Biochemist: The target is an HNH endonuclease from Serratia: MKKFTDMQILWLKENCSGHTYREITEALNYKFGCKFDTVSVLHKIKSLGLGKTMLLERQYTEAQLSFIYANKNLTYSEITERFNLAFSESKKVAAIRAAMKARGWGKYGTPPTKNRRILIDGKLVRLDVYVWECVNGPLPNGYTLIHLDNDDDNNKVENLKLAPKKTKAAYVRAGYGDAPKALAPALYAQVMLRNHLRGLEKQVRGIK

The starting minibinder is: PTLREQMENMSMDDQAAFLYDESEATHARVRELEAQGNMEEIFGEMGARFDELEELLEENTQNYERAAQ

Backbone model:
Amino acid sequence: MKKFTDMQILWLKENCSGHTYREITEALNYKFGCKFDTVSVLHKIKSLGLGKTMLLERQYTEAQLSFIYANKNLTYSEITERFNLAFSESKKVAAIRAAMKARGWGKYGTPPTKNRRILIDGKLVRLDVYVWECVNGPLPNGYTLIHLDNDDDNNKVENLKLAPKKTKAAYVRAGYGDAPKALAPALYAQVMLRNHLRGLEKQVRGIK
Amino acid sequence: PTLREQMENMSMDDQAAFLYDESEATHARVRELEAQGNMEEIFGEMGARFDELEELLEENTQNYERAAQ
Repeated sequence: MKKFTDMQILWLKENCSGHTYREITEALNYKFGCKFDTVSVLHKIKSLGLGKTMLLERQYTEAQLSFIYANKNLTYSEITERFNLAFSESKKVAAIRAAMKARGWGKYGTPPTKNRRILIDGKLVRLDVYVWECVNGPLPNGYTLIHLDNDDDNNKVENLKLAPKKTKAAYVRAGYGDAPKALAPALYAQVMLRNHLRGLEKQVRGIK
Repeated sequence: PTLREQMENMSMDDQAAFLYDESEATHARVRELEAQGNMEEIFGEMGARFDELEELLEENTQNYERAAQ
């Protein structure tokens, strides 16, 4: 029975999330020049407590993934609707979102659907900013808007909250965009507090 | 009483609102201590309160996930 090295185990911990067992086995074998079978890798990943992070092999065909990728500029809701129509499926929005996030698609290369823009007086403006500014006046420099219910398609003004740009970036990096809606305000407050404490710690230690 | 003890008889939604209020209160206290230059209490007591709030928020997340299954 082949044993996994410490480096192979570390690599699996860092890289297995969002992939099928077949995909991660192929990548592991290629990177380390080895020949583990998928069952061995499956058992190792499950023994590390990471089985829930893996994709099932039969979730999406290549044609389905190509369709999702080709439409990655649309909102998750629009992609899901078109996907279900095109393939006669009934995937939930969360399933499509998870598949896209696992593959690194959408968010960093497709800002238009999250930050939908509309034409006002010959100028493209963000829909959320337009809605918010109509009620609240100009958005202050260094600030942006967050969606309180973690739904980037819900641009009702009561769902928009002013936040420093640094805080929104930290909120997204923490993965809180998928957290329960009721907890989003508290999680946001904790990100604000964490950033402040880290800043003070750097001051005391003399790190800029 | 501890934050956990204060939350024992609250609904999940009331606990979420309570955790928001406590995080905001902790942050306000940090700003007060910062103005006083009291870094010892900031990193001691306030750091401990921050860690406690993080733990409770993780527990609350699990509770919502469990209720949704």

Structural biologist: Every structure and effect we discuss is computed rather than measured.

Biochemist: The first swap is T61Y, in binder helix 3, where threonine touches target P180. Does the variant bind more or less avidly?

Structural biologist: About equally, by prediction. Tyrosine keeps P180 and adds target Y176, A179, L183 and L187, while binder L53 leaves target Q190. The wider contact brings no clear benefit, so the starting sequence remains our template.

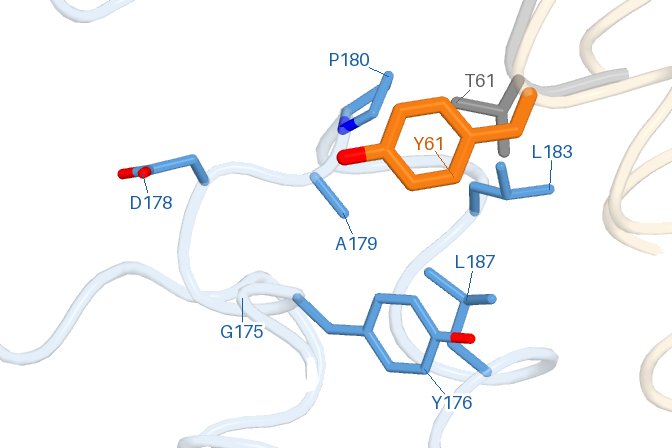
T61Y near target Y176, P180 and L183, with the old side chain gray, the new one orange and target residues blue. Here and below, any dashes link polar atoms that lie close in one sampled model; the description keeps to bonds found in a majority of the models.

Biochemist: Does T61V, at that same contact with target P180, make a weaker binder?

Structural biologist: No, predicted binding is essentially unchanged. Valine touches target L183 instead, perhaps trading one small nonpolar contact for another.

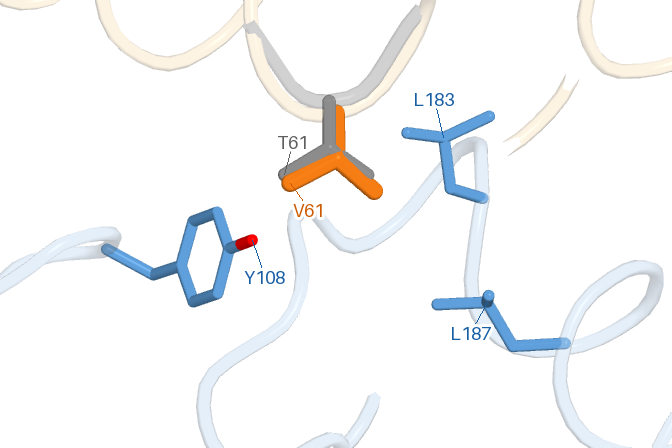
T61V with target Y108, L183 and L187.

Biochemist: In helix 2, A16 touches target A182 and L183, and Y20 covers target P185, A186 and A189. Do A16T and Y20I together destabilize the association?

Structural biologist: Yes, it is predicted to be far less stable, and there is no reliable pose to read contacts from. Two beta-branched residues may suit this helix poorly, but neither can be blamed alone.

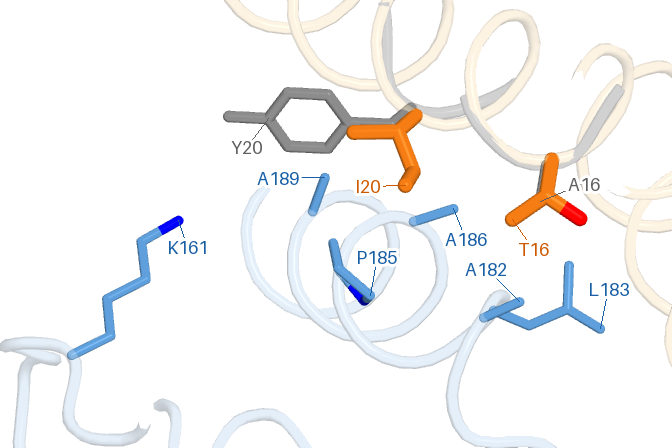
A16T and Y20I laid onto the earlier pose, beside target A182, L183, P185, A186 and A189.

Biochemist: N60, in helix 3, rests against target L183. True or false: N60E boosts affinity.

Structural biologist: False; predicted affinity stays level. Glutamate touches the same leucine, which offers its charge no partner.

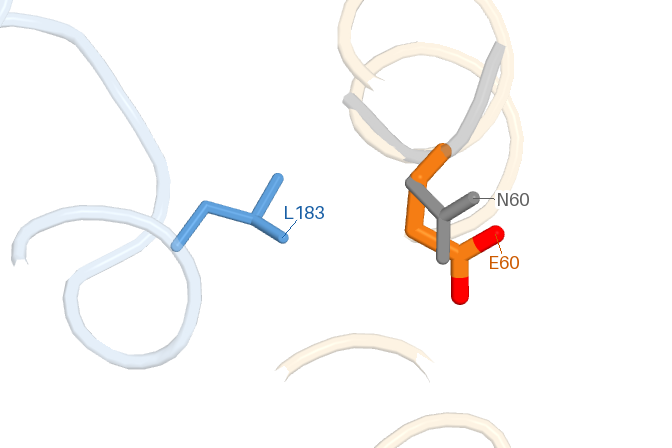
N60E beside target L183.

Biochemist: F50, in helix 3, sits among target Q190, L193, R194 and L197. Does F50W lose affinity?

Structural biologist: No, it gains predicted affinity and becomes the template. Tryptophan has the same neighbours, and its larger ring may cover them better in this setting. Contacts also shift elsewhere: binder D13, Y20 and T61 pick up target A182, L148 and L183, respectively.

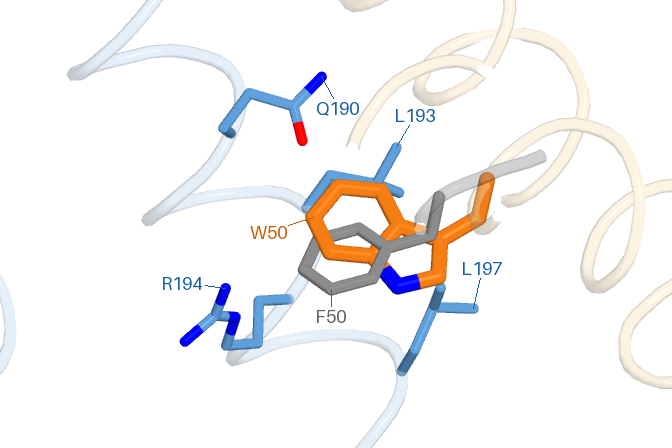
F50W among target Q190, L193, R194 and L197.

Biochemist: One turn along, E54 forms a salt bridge with target R194. Does E54D bind more or less avidly than the template?

Structural biologist: Less avidly, the prediction says. Aspartate loses the bridge and only grazes target Y176 and Q190, while binder W50 loses target L197. The shorter side chain probably lacks the reach.

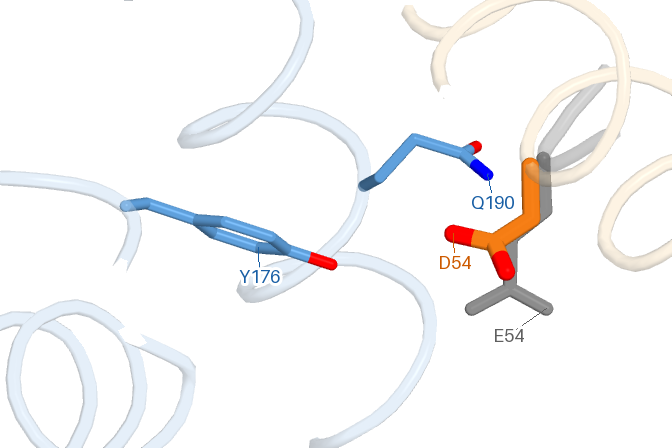
E54D with target Y176 and Q190.

Biochemist: Next, E54Q changes that bridging glutamate, and M39F changes a helix 3 contact with target V204. Is this a weaker binder?

Structural biologist: Yes, it is predicted to be weaker. F39 still meets V204, but Q54 loses the bridge and scarcely reaches target Q190. The missing charge may matter, though the phenylalanine could also contribute.

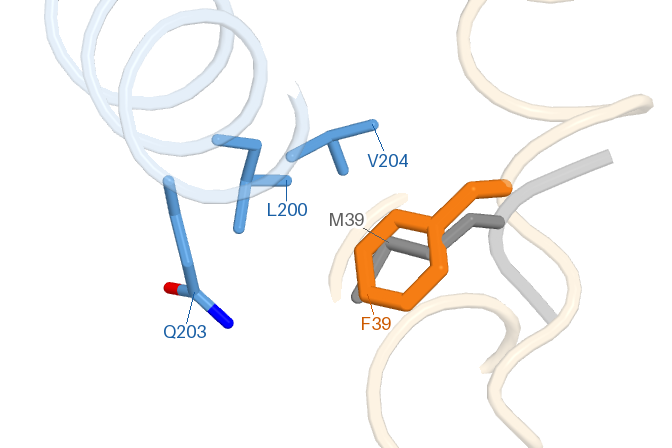
M39F near target L200, Q203 and V204.

Biochemist: D13, in helix 2, touches target A182. Does D13Y make the association less stable?

Structural biologist: Yes, the modelled association is less stable. Tyrosine touches the same alanine, so the contacts don't explain the drop.

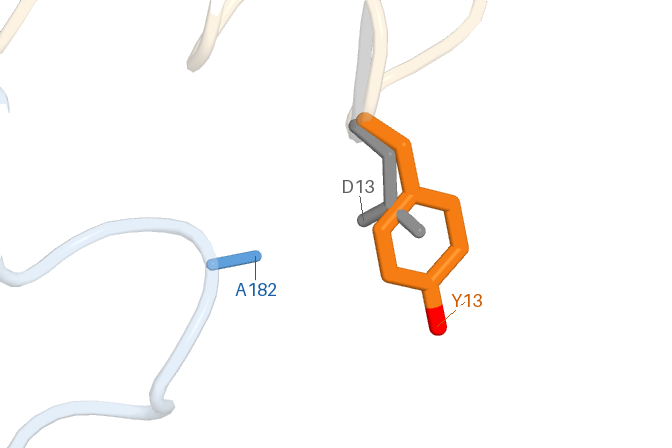
D13Y beside target A182.

Biochemist: W50F restores phenylalanine against target Q190, L193, R194 and L197, and Y64F alters a helix 3 contact with target P180 and L183. True or false: the pair boosts affinity.

Structural biologist: False; predicted affinity goes down. F50 keeps those neighbours and adds a backbone hydrogen bond to target Q190, while F64 adds target A182. The contacts that arrived with tryptophan disappear, which may contribute, but this design doesn't separate the swaps.

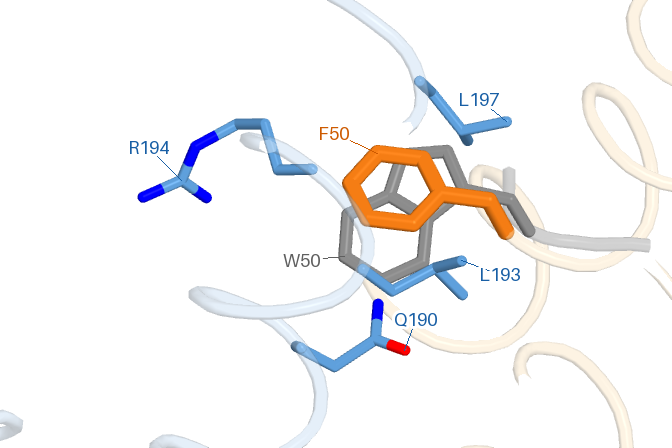
W50F among target Q190, L193, R194 and L197.

Biochemist: In helix 2, S23 hydrogen-bonds to target Q190, and R31 just brushes target H196. Does a design with S23F and R31L lose affinity?

Structural biologist: No, it gains affinity in the prediction, and both swaps join W50 in the template. F23 lies against target A189 and Q190, and L31 against H196. Binder E24 gains a salt bridge to target K161, while E54 loses its bridge to target R194. Added nonpolar contact probably helps, though neither swap can take sole credit.

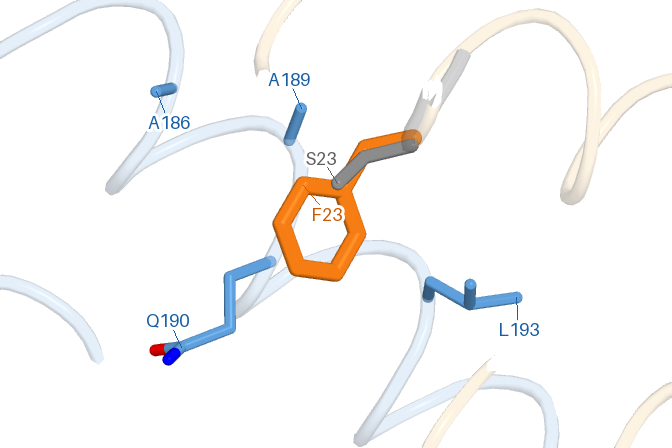
S23F with target A186, A189, Q190 and L193.

Biochemist: G47, in helix 3, has no consistent contact with the target. Does G47R bind more or less avidly?

Structural biologist: About equally avidly, as modelled. Arginine forms a salt bridge with target E201, but binder E24 loses its own, so the changes may offset each other.

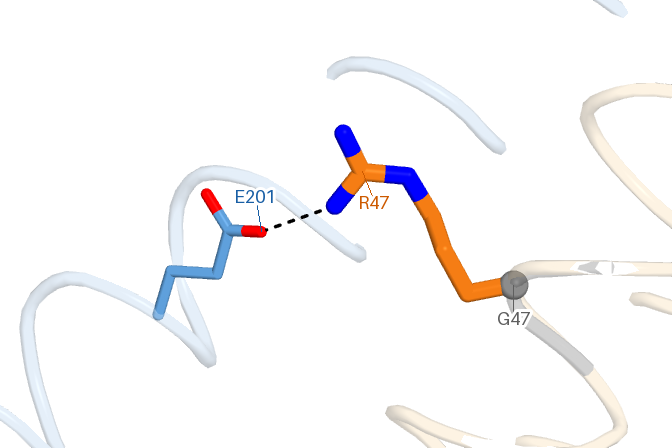
G47R beside target E201.

Biochemist: D13 still touches target A182, and Y20 covers target P185, A186 and A189. Do D13L and Y20H weaken binding?

Structural biologist: Yes, predicted binding is far weaker. L13 keeps A182, but H20 loses A189, and binder A16 leaves target L183. Histidine, smaller and more polar, may cover this nonpolar patch poorly, although the leucine could share the blame.

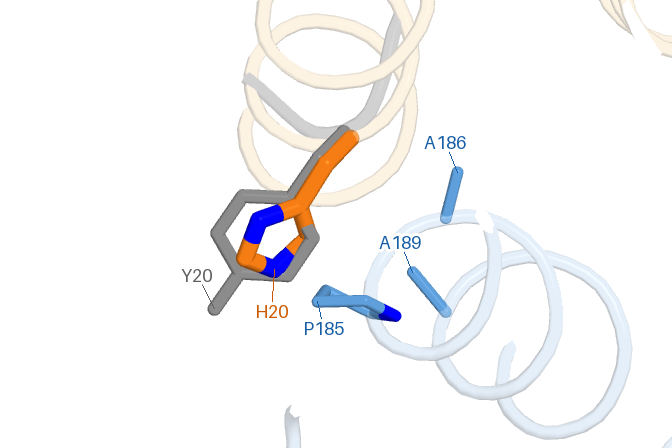
Y20H with target P185, A186 and A189.

Biochemist: F43, in helix 3, meets target L200, E201 and V204, and W50 still meets target Q190, L193, R194 and L197. Do F43M and W50F destabilize the association?

Structural biologist: No, computed stability is about the same. M43 loses V204, F50 keeps its neighbours, and binder E54 regains its bridge to R194, perhaps compensating for the smaller side chains.

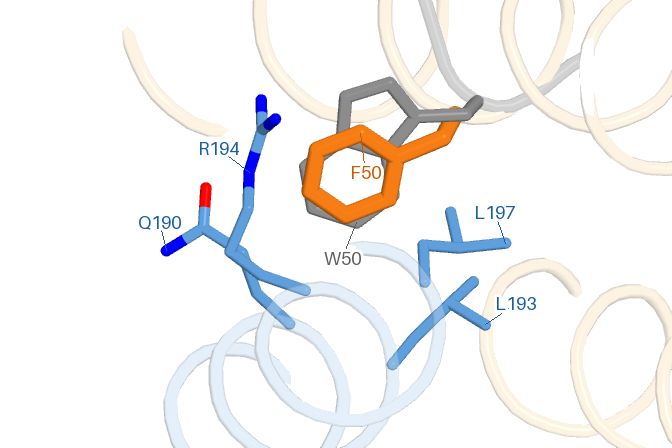
W50F with target Q190, L193, R194 and L197.

Biochemist: Now W50F, at that same site, comes with E65I, at a helix 3 position with no lasting target contact. True or false: affinity rises.

Structural biologist: False; expected affinity stays level. F50 keeps the same neighbours and I65 finds no partner. The binder's E54 bridge returns and its E24 bridge goes. Tryptophan may matter less with F23 and L31 present.

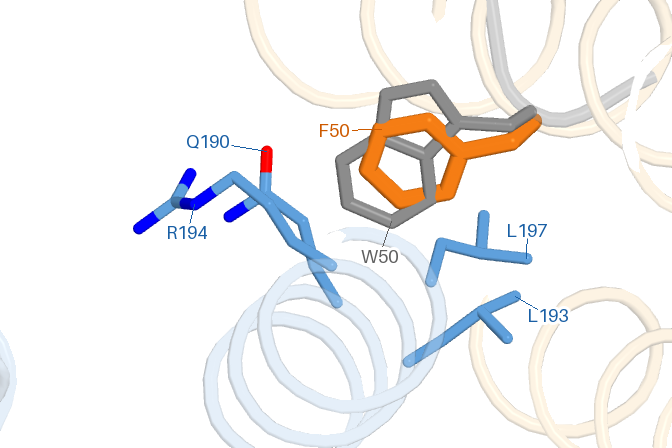
W50F beside target Q190, L193, R194 and L197.

Biochemist: Does E65I alone, replacing that unengaged glutamate, lose affinity?

Structural biologist: No, predicted affinity is preserved, although the E24 bridge goes again. Isoleucine stays off the target, so it is unlikely to be masking a cost of W50F in the previous design.

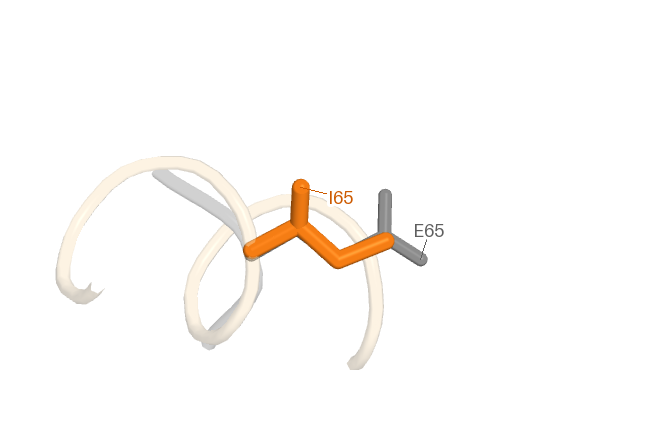
E65I, with no target residue close enough to draw.

Biochemist: Y64 touches target P180 and L183. Does Y64F alone bind more or less avidly?

Structural biologist: About equally, by prediction. Phenylalanine keeps both and adds target A182, so the hydroxyl seems dispensable. That points toward W50F in their earlier joint loss, though the template differs.

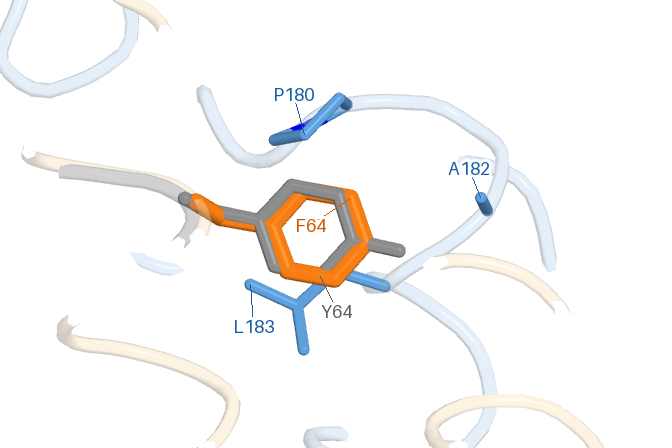
Y64F with target P180, A182 and L183.

Biochemist: H27, in helix 2, lies against target M192, L193 and H196, and hydrogen-bonds to H196. Does H27F make a weaker binder?

Structural biologist: No, modelled binding is about unchanged. Phenylalanine keeps those neighbours without the hydrogen bond, and binder L31 loses target H196. A ring's fit may matter more here than its polarity.

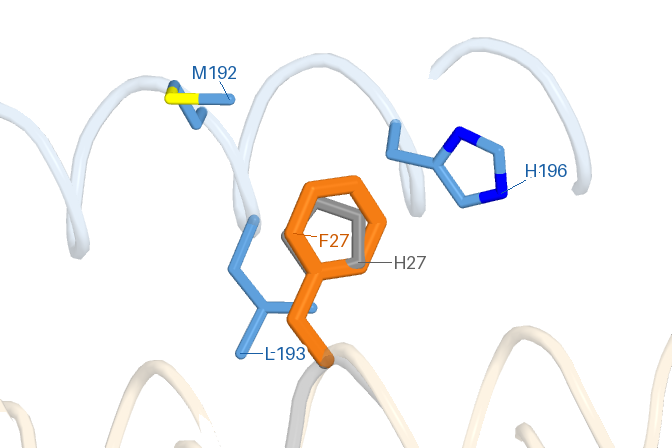
H27F with target M192, L193 and H196.

Biochemist: Which design is best overall?

Structural biologist: The one carrying S23F, R31L and F50W. It has a confidently modelled interface and is predicted to bind far better than the start: PTLREQMENMSMDDQAAFLYDEFEATHARVLELEAQGNMEEIFGEMGARWDELEELLEENTQNYERAAQ

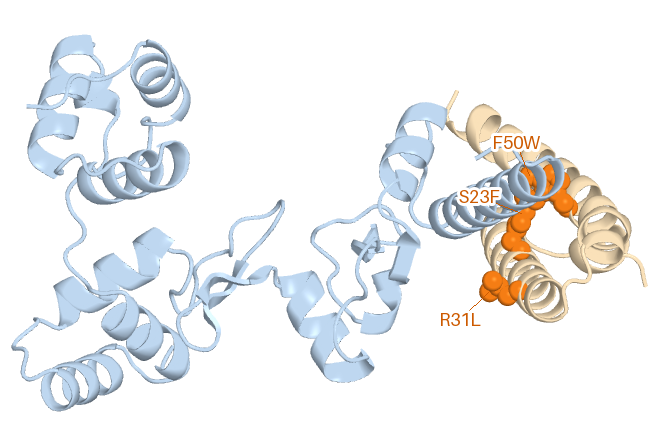
The final complex, with the target pale blue, the binder pale orange and the side chains from S23F, R31L and F50W as orange spheres.

Biochemist: So what does this target want from a binder?

Structural biologist: The predictions favor two helices laying mostly nonpolar side chains along the target from P180 to V204. In the middle, they favor an aromatic residue at binder position 50, against target Q190, L193, R194 and L197. Tryptophan helps initially, though phenylalanine seems comparable in the final setting. They also favor F23 and L31 as a pair, against target A189, Q190 and H196. Position 27 accepts histidine or phenylalanine, and 64 tyrosine or phenylalanine. Binder L57 covers target A186 and L187, while M39, I42 and F43 cover the end around target L200 and V204.

They favor keeping glutamate at 54, within reach of target Q190 or R194, along with D13, small A16 and aromatic Y20. Extra contacts from positions 47 and 61 bring no clear predicted gain. The swaps to avoid are E54D, D13Y and the M39F and E54Q pair, and above all A16T with Y20I or D13L with Y20H, which give the largest predicted losses.